Binder design review: a MarR/EmrR family transcriptional regulator

The target is a MarR/EmrR family transcriptional regulator from Mycobacteriales, possibly just one domain of it.

Target sequence: MRRERASAFDSAVHQPVRLSILAILAGGTEVDFRYLISELGLSDGNLGRHLTTLHEAGLIHLKEGYNGSRTRTWISLTPQGETAFKREAELLKPIIAAAEQL

Starting minibinder sequence: DDDDDDAGIRTFELRGRRFTLLLSRKVVVVKAPGLSEARARADLAPVLAEASEFYRRFFDDDRFRFVSVDIYPDGDRGVFFEISIRR

Here is the predicted structure of the unmutated complex.
């Protein structure tokens, strides 16, 4: 059981910062780069490493959007990202339950 | 100010591998799957060229320089290049 669960985790998702990014995006919002920096307290480089990992895995995309006066890049979940995050949540349920027994 | 807050992303191929590049005003991060650090050093020049071209296009601006490069392991799955930018 424990070994099987460890091997089932998606390494693109199962990382504290990337989990936090995905949780923010799962709220149904598109966010920009600066928002994630501020919300998560990251350097540009650190966030960049996580975003390139999520993008390579097909879990997020970045797109241009307008706020009426200029172009800004927006970050959102792909359908694959939604599925991967939901699977992570399922894998975490027994772990959270075990922690709650302490 | 607002341009300083933006980030862009691009993929490009080099030697049959797909690299993912994220750009901000302060940094370029390039994820390079399946490379050793030794191979990554050999790819540095074309990576810098791609980063430079992307910066100019995305920000419509050529007033910048790359001031340092760090190469990090990405677990056992390749490396990151982290390129610091100064304007």
């Amino acid at each position: 059981m424990r070994r099987e669960r460890a091997s089932a985790f998606d390494s693109a998702v199962h990382q504290p910062v990337r989990l936090s990014i995905l949780a923010i995006l799962a709220g149904g919002t598109e966010v920009d780069f600066r928002y994630l920096i501020s919300e998560l307290g990251l350097s540009d480089g650190n966030l960049g490493r996580h975003l390139t990992t999520l993008h390579e895995a097909g879990l997020i995309h970045l797109k241009e959007g307008y706020n009426g006066s200029r172009t800004r890049t927006w970050i959102s979940l792909t359908p694959q990202g939604e599925t991967a995050f939901k699977r992570e949540a399922e894998l975490l349920k027994p772990i959270i339950a075990a922690a709650e027994q302490l | 100010d607002d341009d300083d807050d933006d980030a862009g992303i691009r993929t490009f191929e080099l030697r049959g591998r797909r690299f993912t590049l994220l750009l901000s005003r302060k940094v370029v991060v390039v994820k390079a799957p399946g490379l050793s650090e030794a191979r990554a050093r050999a790819d540095l020049a074309p990576v810098l060229a791609e980063a430079s071209e992307f910066y100019r296009r995305f920000f419509d601006d050529d007033r910048f320089r790359f001031v340092s490069v760090d190469i990090y392991p990405d677990g056992d799955r390749g490396v990151f290049f982290e390129i610091s930018i100064r304007r």

Every structure here is predicted, and every outcome is inferred from those predictions rather than measured.

Against the target, the K31R/F80L variant is predicted to perform far worse than the starting design, our first incumbent. Binder Lys31, on the third strand, lies against target Thr52 and Thr53 and forms a salt bridge with Glu56. Arginine gives up that bridge for hydrogen bonds to both threonines and the backbone of target Arg49. Binder Leu80 still touches Arg49, as the phenylalanine does. The lost charge pair may matter, but the two replacements cannot be separated.

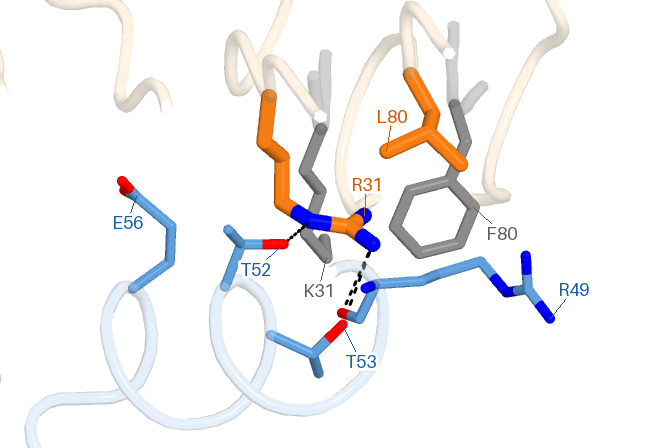
K31R/F80L beside target Arg49, Thr52, Thr53 and Glu56, with old side chains in gray, new ones in orange and target residues in blue. Here and below, any dashes link polar atoms that lie close in one sampled model; the text follows the consensus of the predictions, so the two can differ.

With L22I, modelled engagement of the target wanes. Binder Leu22, on the second strand, rests against target Phe33, Gly48 and Leu51, whereas isoleucine meets Leu51 and Thr52. Branching next to the backbone may make it harder to cover the flat helix surface at Gly48. The incumbent stays.

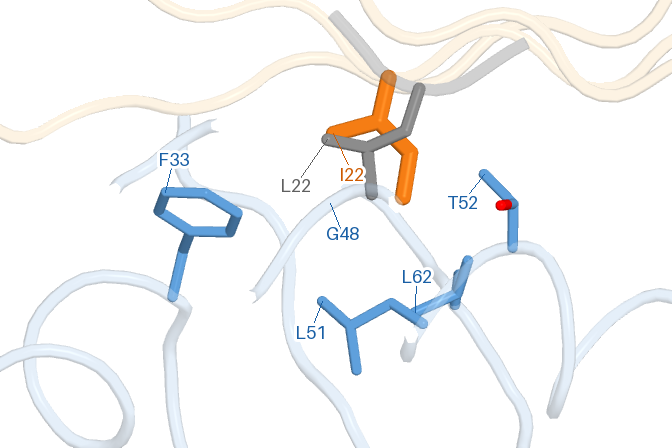
L22I among target Phe33, Gly48, Leu51 and Thr52.

The thing to know about L22N/Y72T is that it greatly weakens the predicted interaction. No reliable pose emerges, so there are no new contacts to read. Burying a polar amide where binder Leu22 meets target Phe33 and Leu51 is plausibly costly, though shortening binder Tyr72, which only grazes target Arg49, may contribute.

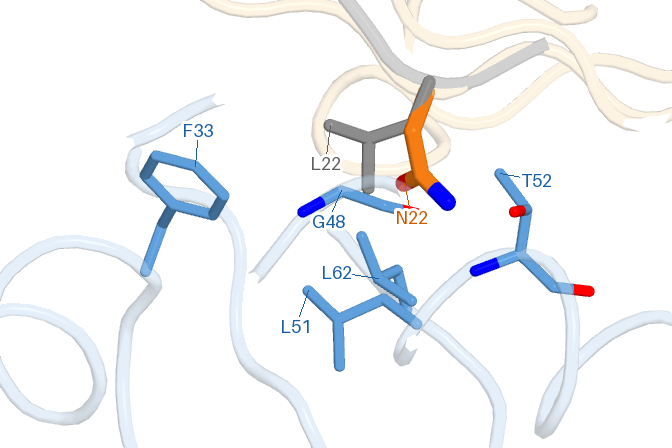
L22N laid onto the earlier design's pose, near target Phe33, Gly48 and Leu51.

The F58Y/E82G design is expected to perform worse than the incumbent. In the binder's helix, Phe58 hardly reaches target Thr73, while tyrosine settles against target Thr71. On the fifth strand, glycine erases the salt bridge from binder Glu82 to target Arg49, and binder Asp6 also loses its hold on target Arg72 and Thr73. Either replacement could be responsible.

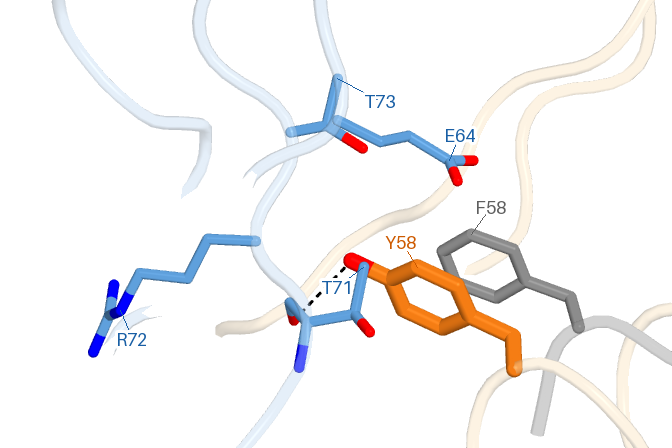
F58Y near target Glu64, Thr71, Arg72 and Thr73.

Predicted engagement intensifies with Y72R, which becomes the incumbent. On the binder's fourth strand, arginine lies against target Arg49, which the tyrosine only brushes, and binder Asp6 gains contact with target Thr73. Two positive charges side by side would usually repel. Arginines can stack, however, and binder Glu82 may offset the charge, so the contacts offer only a tentative explanation.

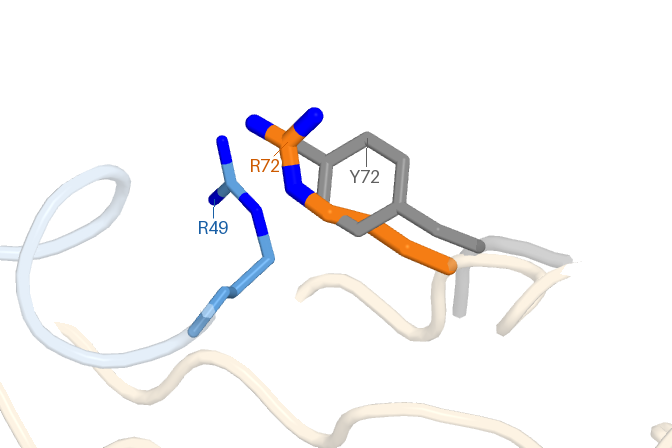
Y72R next to target Arg49.

R77D leaves the computed interaction about where it is. Neither arginine nor aspartate at this position on the binder's fifth strand makes lasting contact with the target, which probably explains why reversing the charge matters so little here. The replacement is not kept.

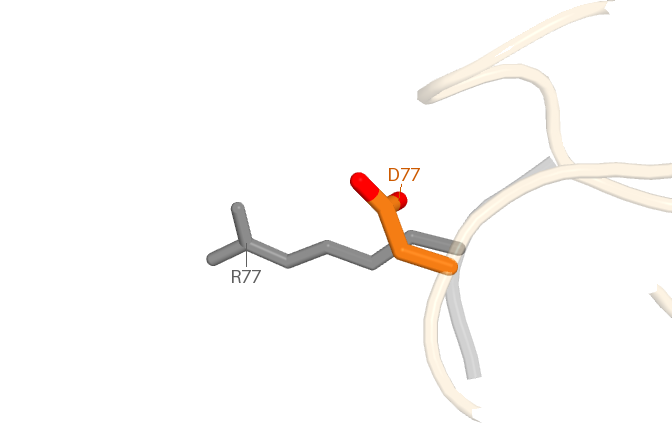
R77D, with no target residue close enough to be drawn.

The A7I variant is predicted to perform on par with the incumbent. Binder Ala7, in the N-terminal loop, touches target Phe33 and hydrogen-bonds through its backbone to target Thr73. Isoleucine keeps both and adds packing against Thr73, but binder Leu22 and Ser24 lose Phe33. The extra bulk seems merely to redistribute contact, and alanine stays.

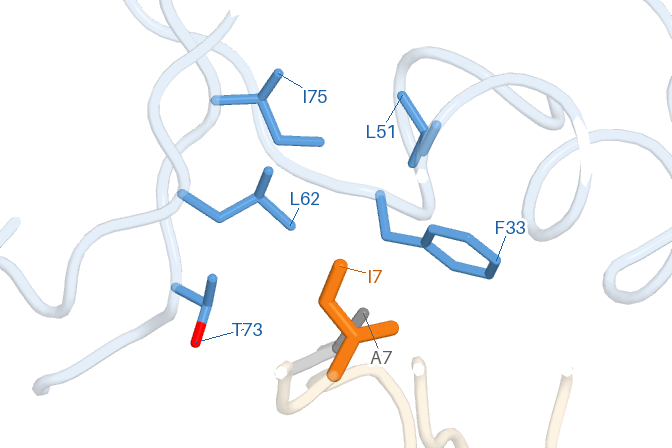
A7I among target Phe33, Leu62, Thr73 and Ile75.

Modelled engagement persists essentially unchanged with D5G. Binder Asp5, in the same loop, forms a salt bridge with target Arg34, whereas glycine only skims Arg34 and Phe33. Binder Asp6 also lets go of target Arg72 and Thr73. This design apparently can spare those contacts, perhaps because exposed polar pairs compete with water. The incumbent stands.

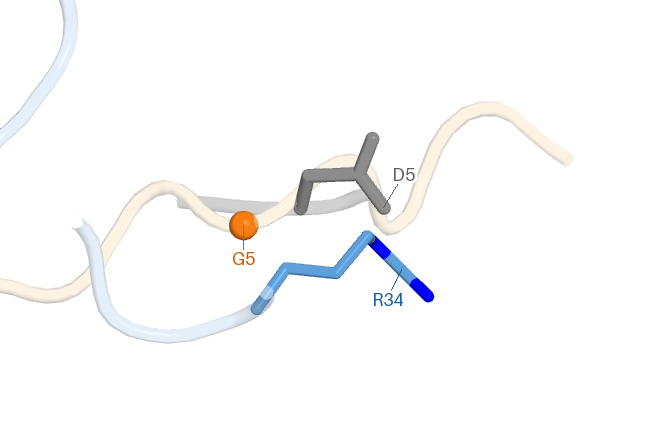
D5G beside target Arg34.

The A7I/K26R pair makes little difference to the predicted interaction and is not adopted. Binder Ile7 reaches target Phe33, Leu62 and Thr73, while binder Leu22 and Ser24 again lose Phe33. In the loop before the third strand, binder Lys26 touches target Asp44 and sits near the like charge of target Arg34. Arginine instead forms a salt bridge with Asp44, an attractive pairing that brings no net gain in this design.

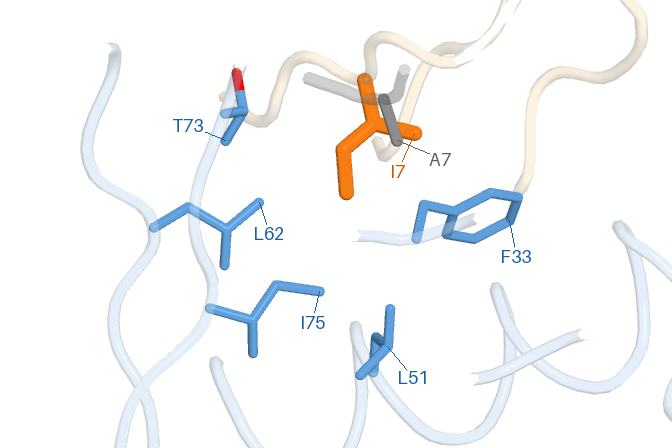
A7I, from the A7I/K26R design, among target Phe33, Leu62 and Thr73.

Against the target, A7G is predicted to perform far worse than the incumbent, and the model cannot place the binder with confidence. Glycine removes the methyl group next to target Phe33 and loosens the backbone that bonds to target Thr73. Since both alanine and isoleucine are tolerated, the position probably needs some nonpolar side chain, a restrained backbone, or both.

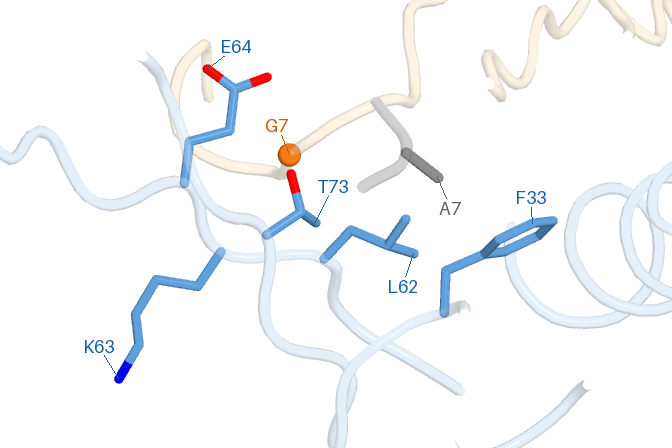
A7G laid onto the earlier design's pose, near target Phe33, Leu62 and Thr73.

Computed engagement wanes with D6R/P33E. Binder Asp6 lies against target Arg72 and hydrogen-bonds to the Thr73 backbone, while arginine does little more than brush target Thr71. At binder position 33, on the third strand, proline scarcely meets target Glu56. Glutamate gains a backbone hydrogen bond to that residue but brings two negative charges together. Both the repulsion and the lost loop contacts are possible causes.

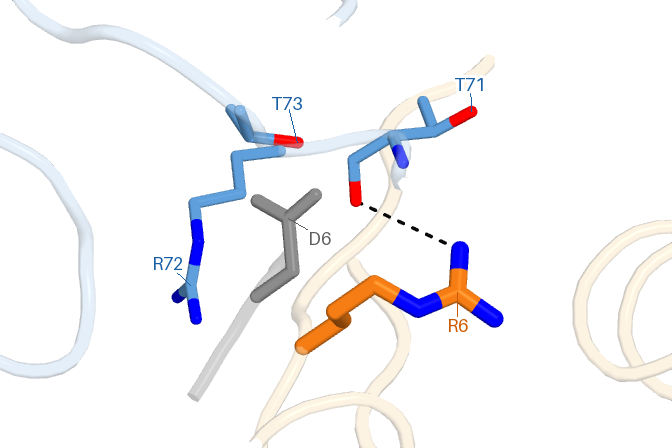
D6R near target Thr71, Arg72 and Thr73.

V27T greatly weakens the predicted interaction. Binder Val27, on the third strand, sits snugly against target Asp44 and Gly45. Threonine has nearly the same shape, yet makes only glancing contact with either, and binder Leu22 loses target Gly48. A glycine leaves the helix surface open to close nonpolar packing, and a hydroxyl there probably pays for shedding water without finding a partner.

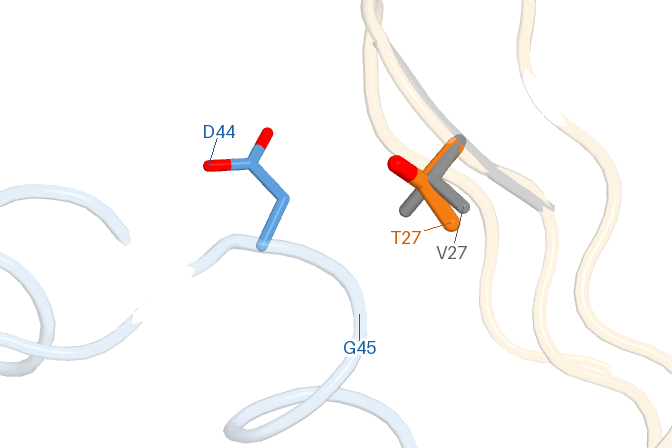
V27T facing target Asp44 and Gly45.

The I9F design is expected to perform about as well as the incumbent. Binder Ile9, on the first strand, contacts target His55 and Leu62. Phenylalanine keeps Leu62 but trades His55 for Lys63, Glu64 and Thr73. Binder Thr20 gains a hydrogen bond to target His55, while binder Asp6 and Leu22 lose contacts. The changes appear to balance, and isoleucine is retained.

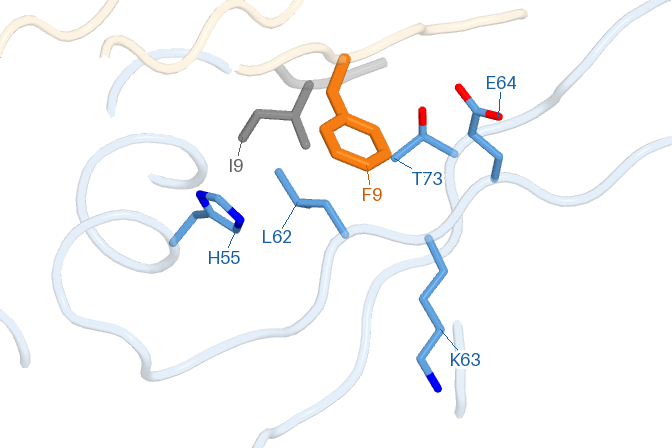
I9F among target His55, Leu62, Lys63, Glu64 and Thr73.

With L22F/K26R, predicted engagement intensifies, and this design takes over as incumbent. Binder Phe22 covers target Gly48 and Leu51, without the leucine's contact to Phe33, and binder Arg26 adds a salt bridge to target Asp44. Binder Ile9 now reaches target Leu51 and binder Arg10 pairs with target Glu64, although binder Asp5 loses its bridge to target Arg34. A flat ring should suit the surface over a glycine, but neither replacement is tested alone, so the gain belongs to the pair.

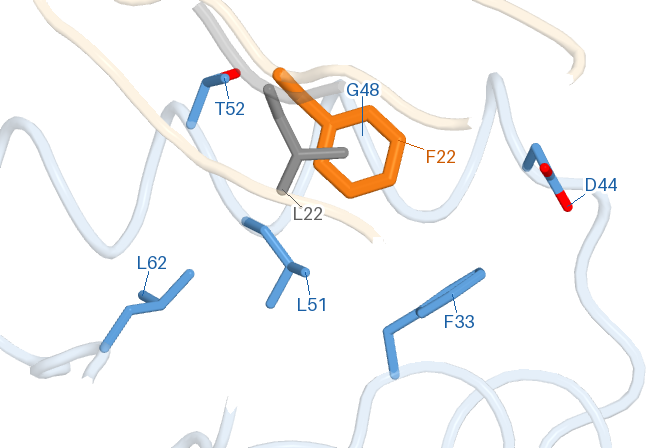
L22F among target Phe33, Gly48, Leu51 and Thr52.

D4E leaves the modelled interaction much as it is. Neither acid at this position in the binder's N-terminal loop holds on to the target, so one more methylene has little to act on. Binder Asp5 regains its bridge to target Arg34 without evident benefit, and the incumbent is unchanged.

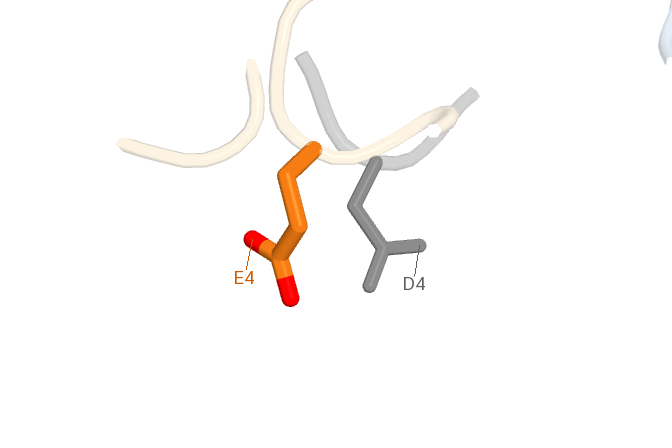
D4E, with no target residue near enough to appear.

The F58N variant is predicted to perform worse than the incumbent. Binder Phe58 only grazes target Glu64 and Thr73, and asparagine only Glu64, while binder Asp6 loses a hydrogen bond to target Thr73. Such light contacts explain little. The ring may instead support the binder's own fold or the nearby loop.

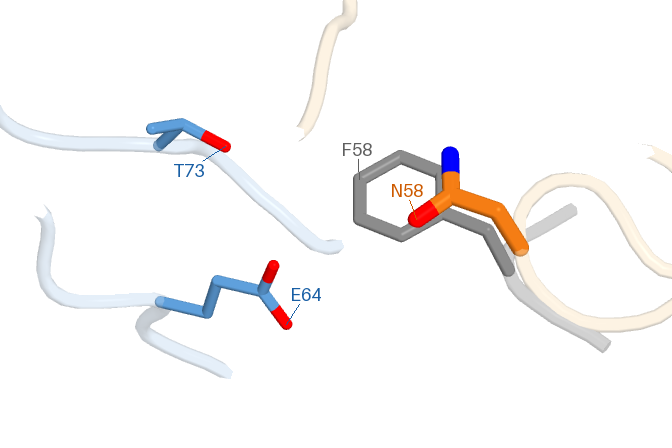
F58N near target Glu64 and Thr73.

Expected engagement holds roughly steady with D6R/A7I, although the pose shifts. Binder Arg6 gives up the aspartate's contacts with target Arg72 and Thr73 for packing on Thr71 and a salt bridge to Glu64. Binder Ile7 keeps the backbone bond and touches target Phe33, Thr73 and Ile75. Meanwhile binder Arg10 loses Glu64, and binder Ile9 and Phe22 lose target Leu51. This looks like an even exchange, and it is not carried forward.

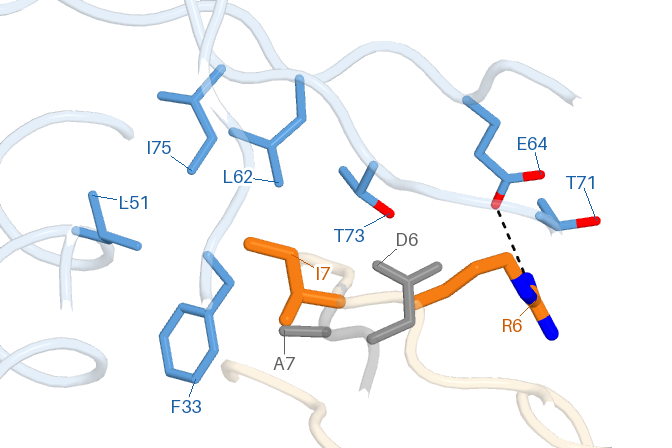
D6R/A7I among target Phe33, Glu64, Thr71, Thr73 and Ile75.

D5G/R77D weakens the predicted interaction. Glycine at binder position 5 gives up packing against target Arg34, and binder Asp6 again loses target Arg72 and Thr73. Binder Asp77, unlike the arginine it replaces, now approaches the target, near the like charge of Glu56. Each replacement alone is neutral on the previous incumbent, so the cost may come from combining them or from the changed background.

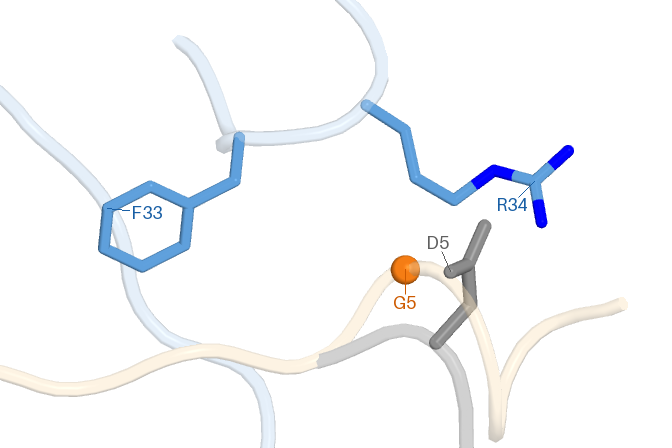
D5G near target Phe33 and Arg34.

The best design overall carries Y72R and L22F/K26R. It is predicted to bind far better than the starting design, and its modelled interface is confident.

Final sequence: DDDDDDAGIRTFELRGRRFTLFLSRRVVVVKAPGLSEARARADLAPVLAEASEFYRRFFDDDRFRFVSVDIRPDGDRGVFFEISIRR

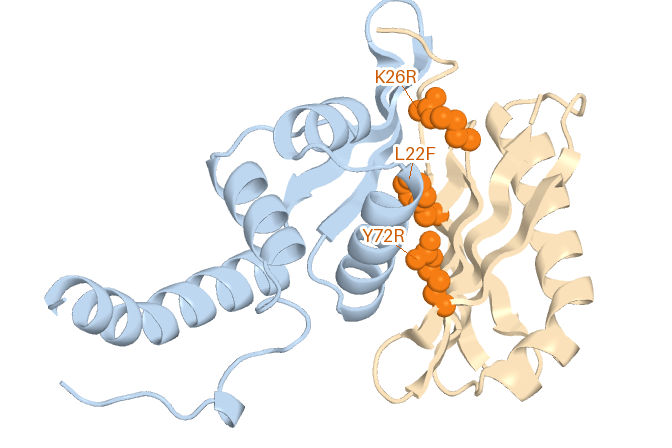
The whole final complex, with the target in pale blue, the binder in pale orange and side chains that differ from the start as orange spheres.

The predictions favor a binder sheet that lays nonpolar side chains across target Gly45, Gly48 and Leu51. That means valine at binder positions 27 and 29, though the latter is never varied, and phenylalanine or leucine at 22. Beside these, binder position 9 accepts isoleucine or phenylalanine against target Leu62. Binder position 7 needs a side chain, alanine being enough, to meet target Phe33 while its backbone bonds to Thr73.

Around that center, the favored design pairs binder Arg26 with target Asp44, binder Lys31 with target Glu56, binder Glu82 with target Arg49, and binder Arg10 with target Glu64. None of these bridges is tested in isolation. Binder Arg72 against target Arg49 is favored despite the like charges, and binder Phe58 is worth keeping despite its slight contact. The acids at binder positions 4 to 6 seem more negotiable.

The predictions argue most clearly against threonine at binder position 27 and glycine at 7, and also against isoleucine at 22 and asparagine at 58. On evidence from paired replacements only, they discourage a polar residue at 22, giving up the salt bridges from 31 and 82, and placing acids near target Glu56.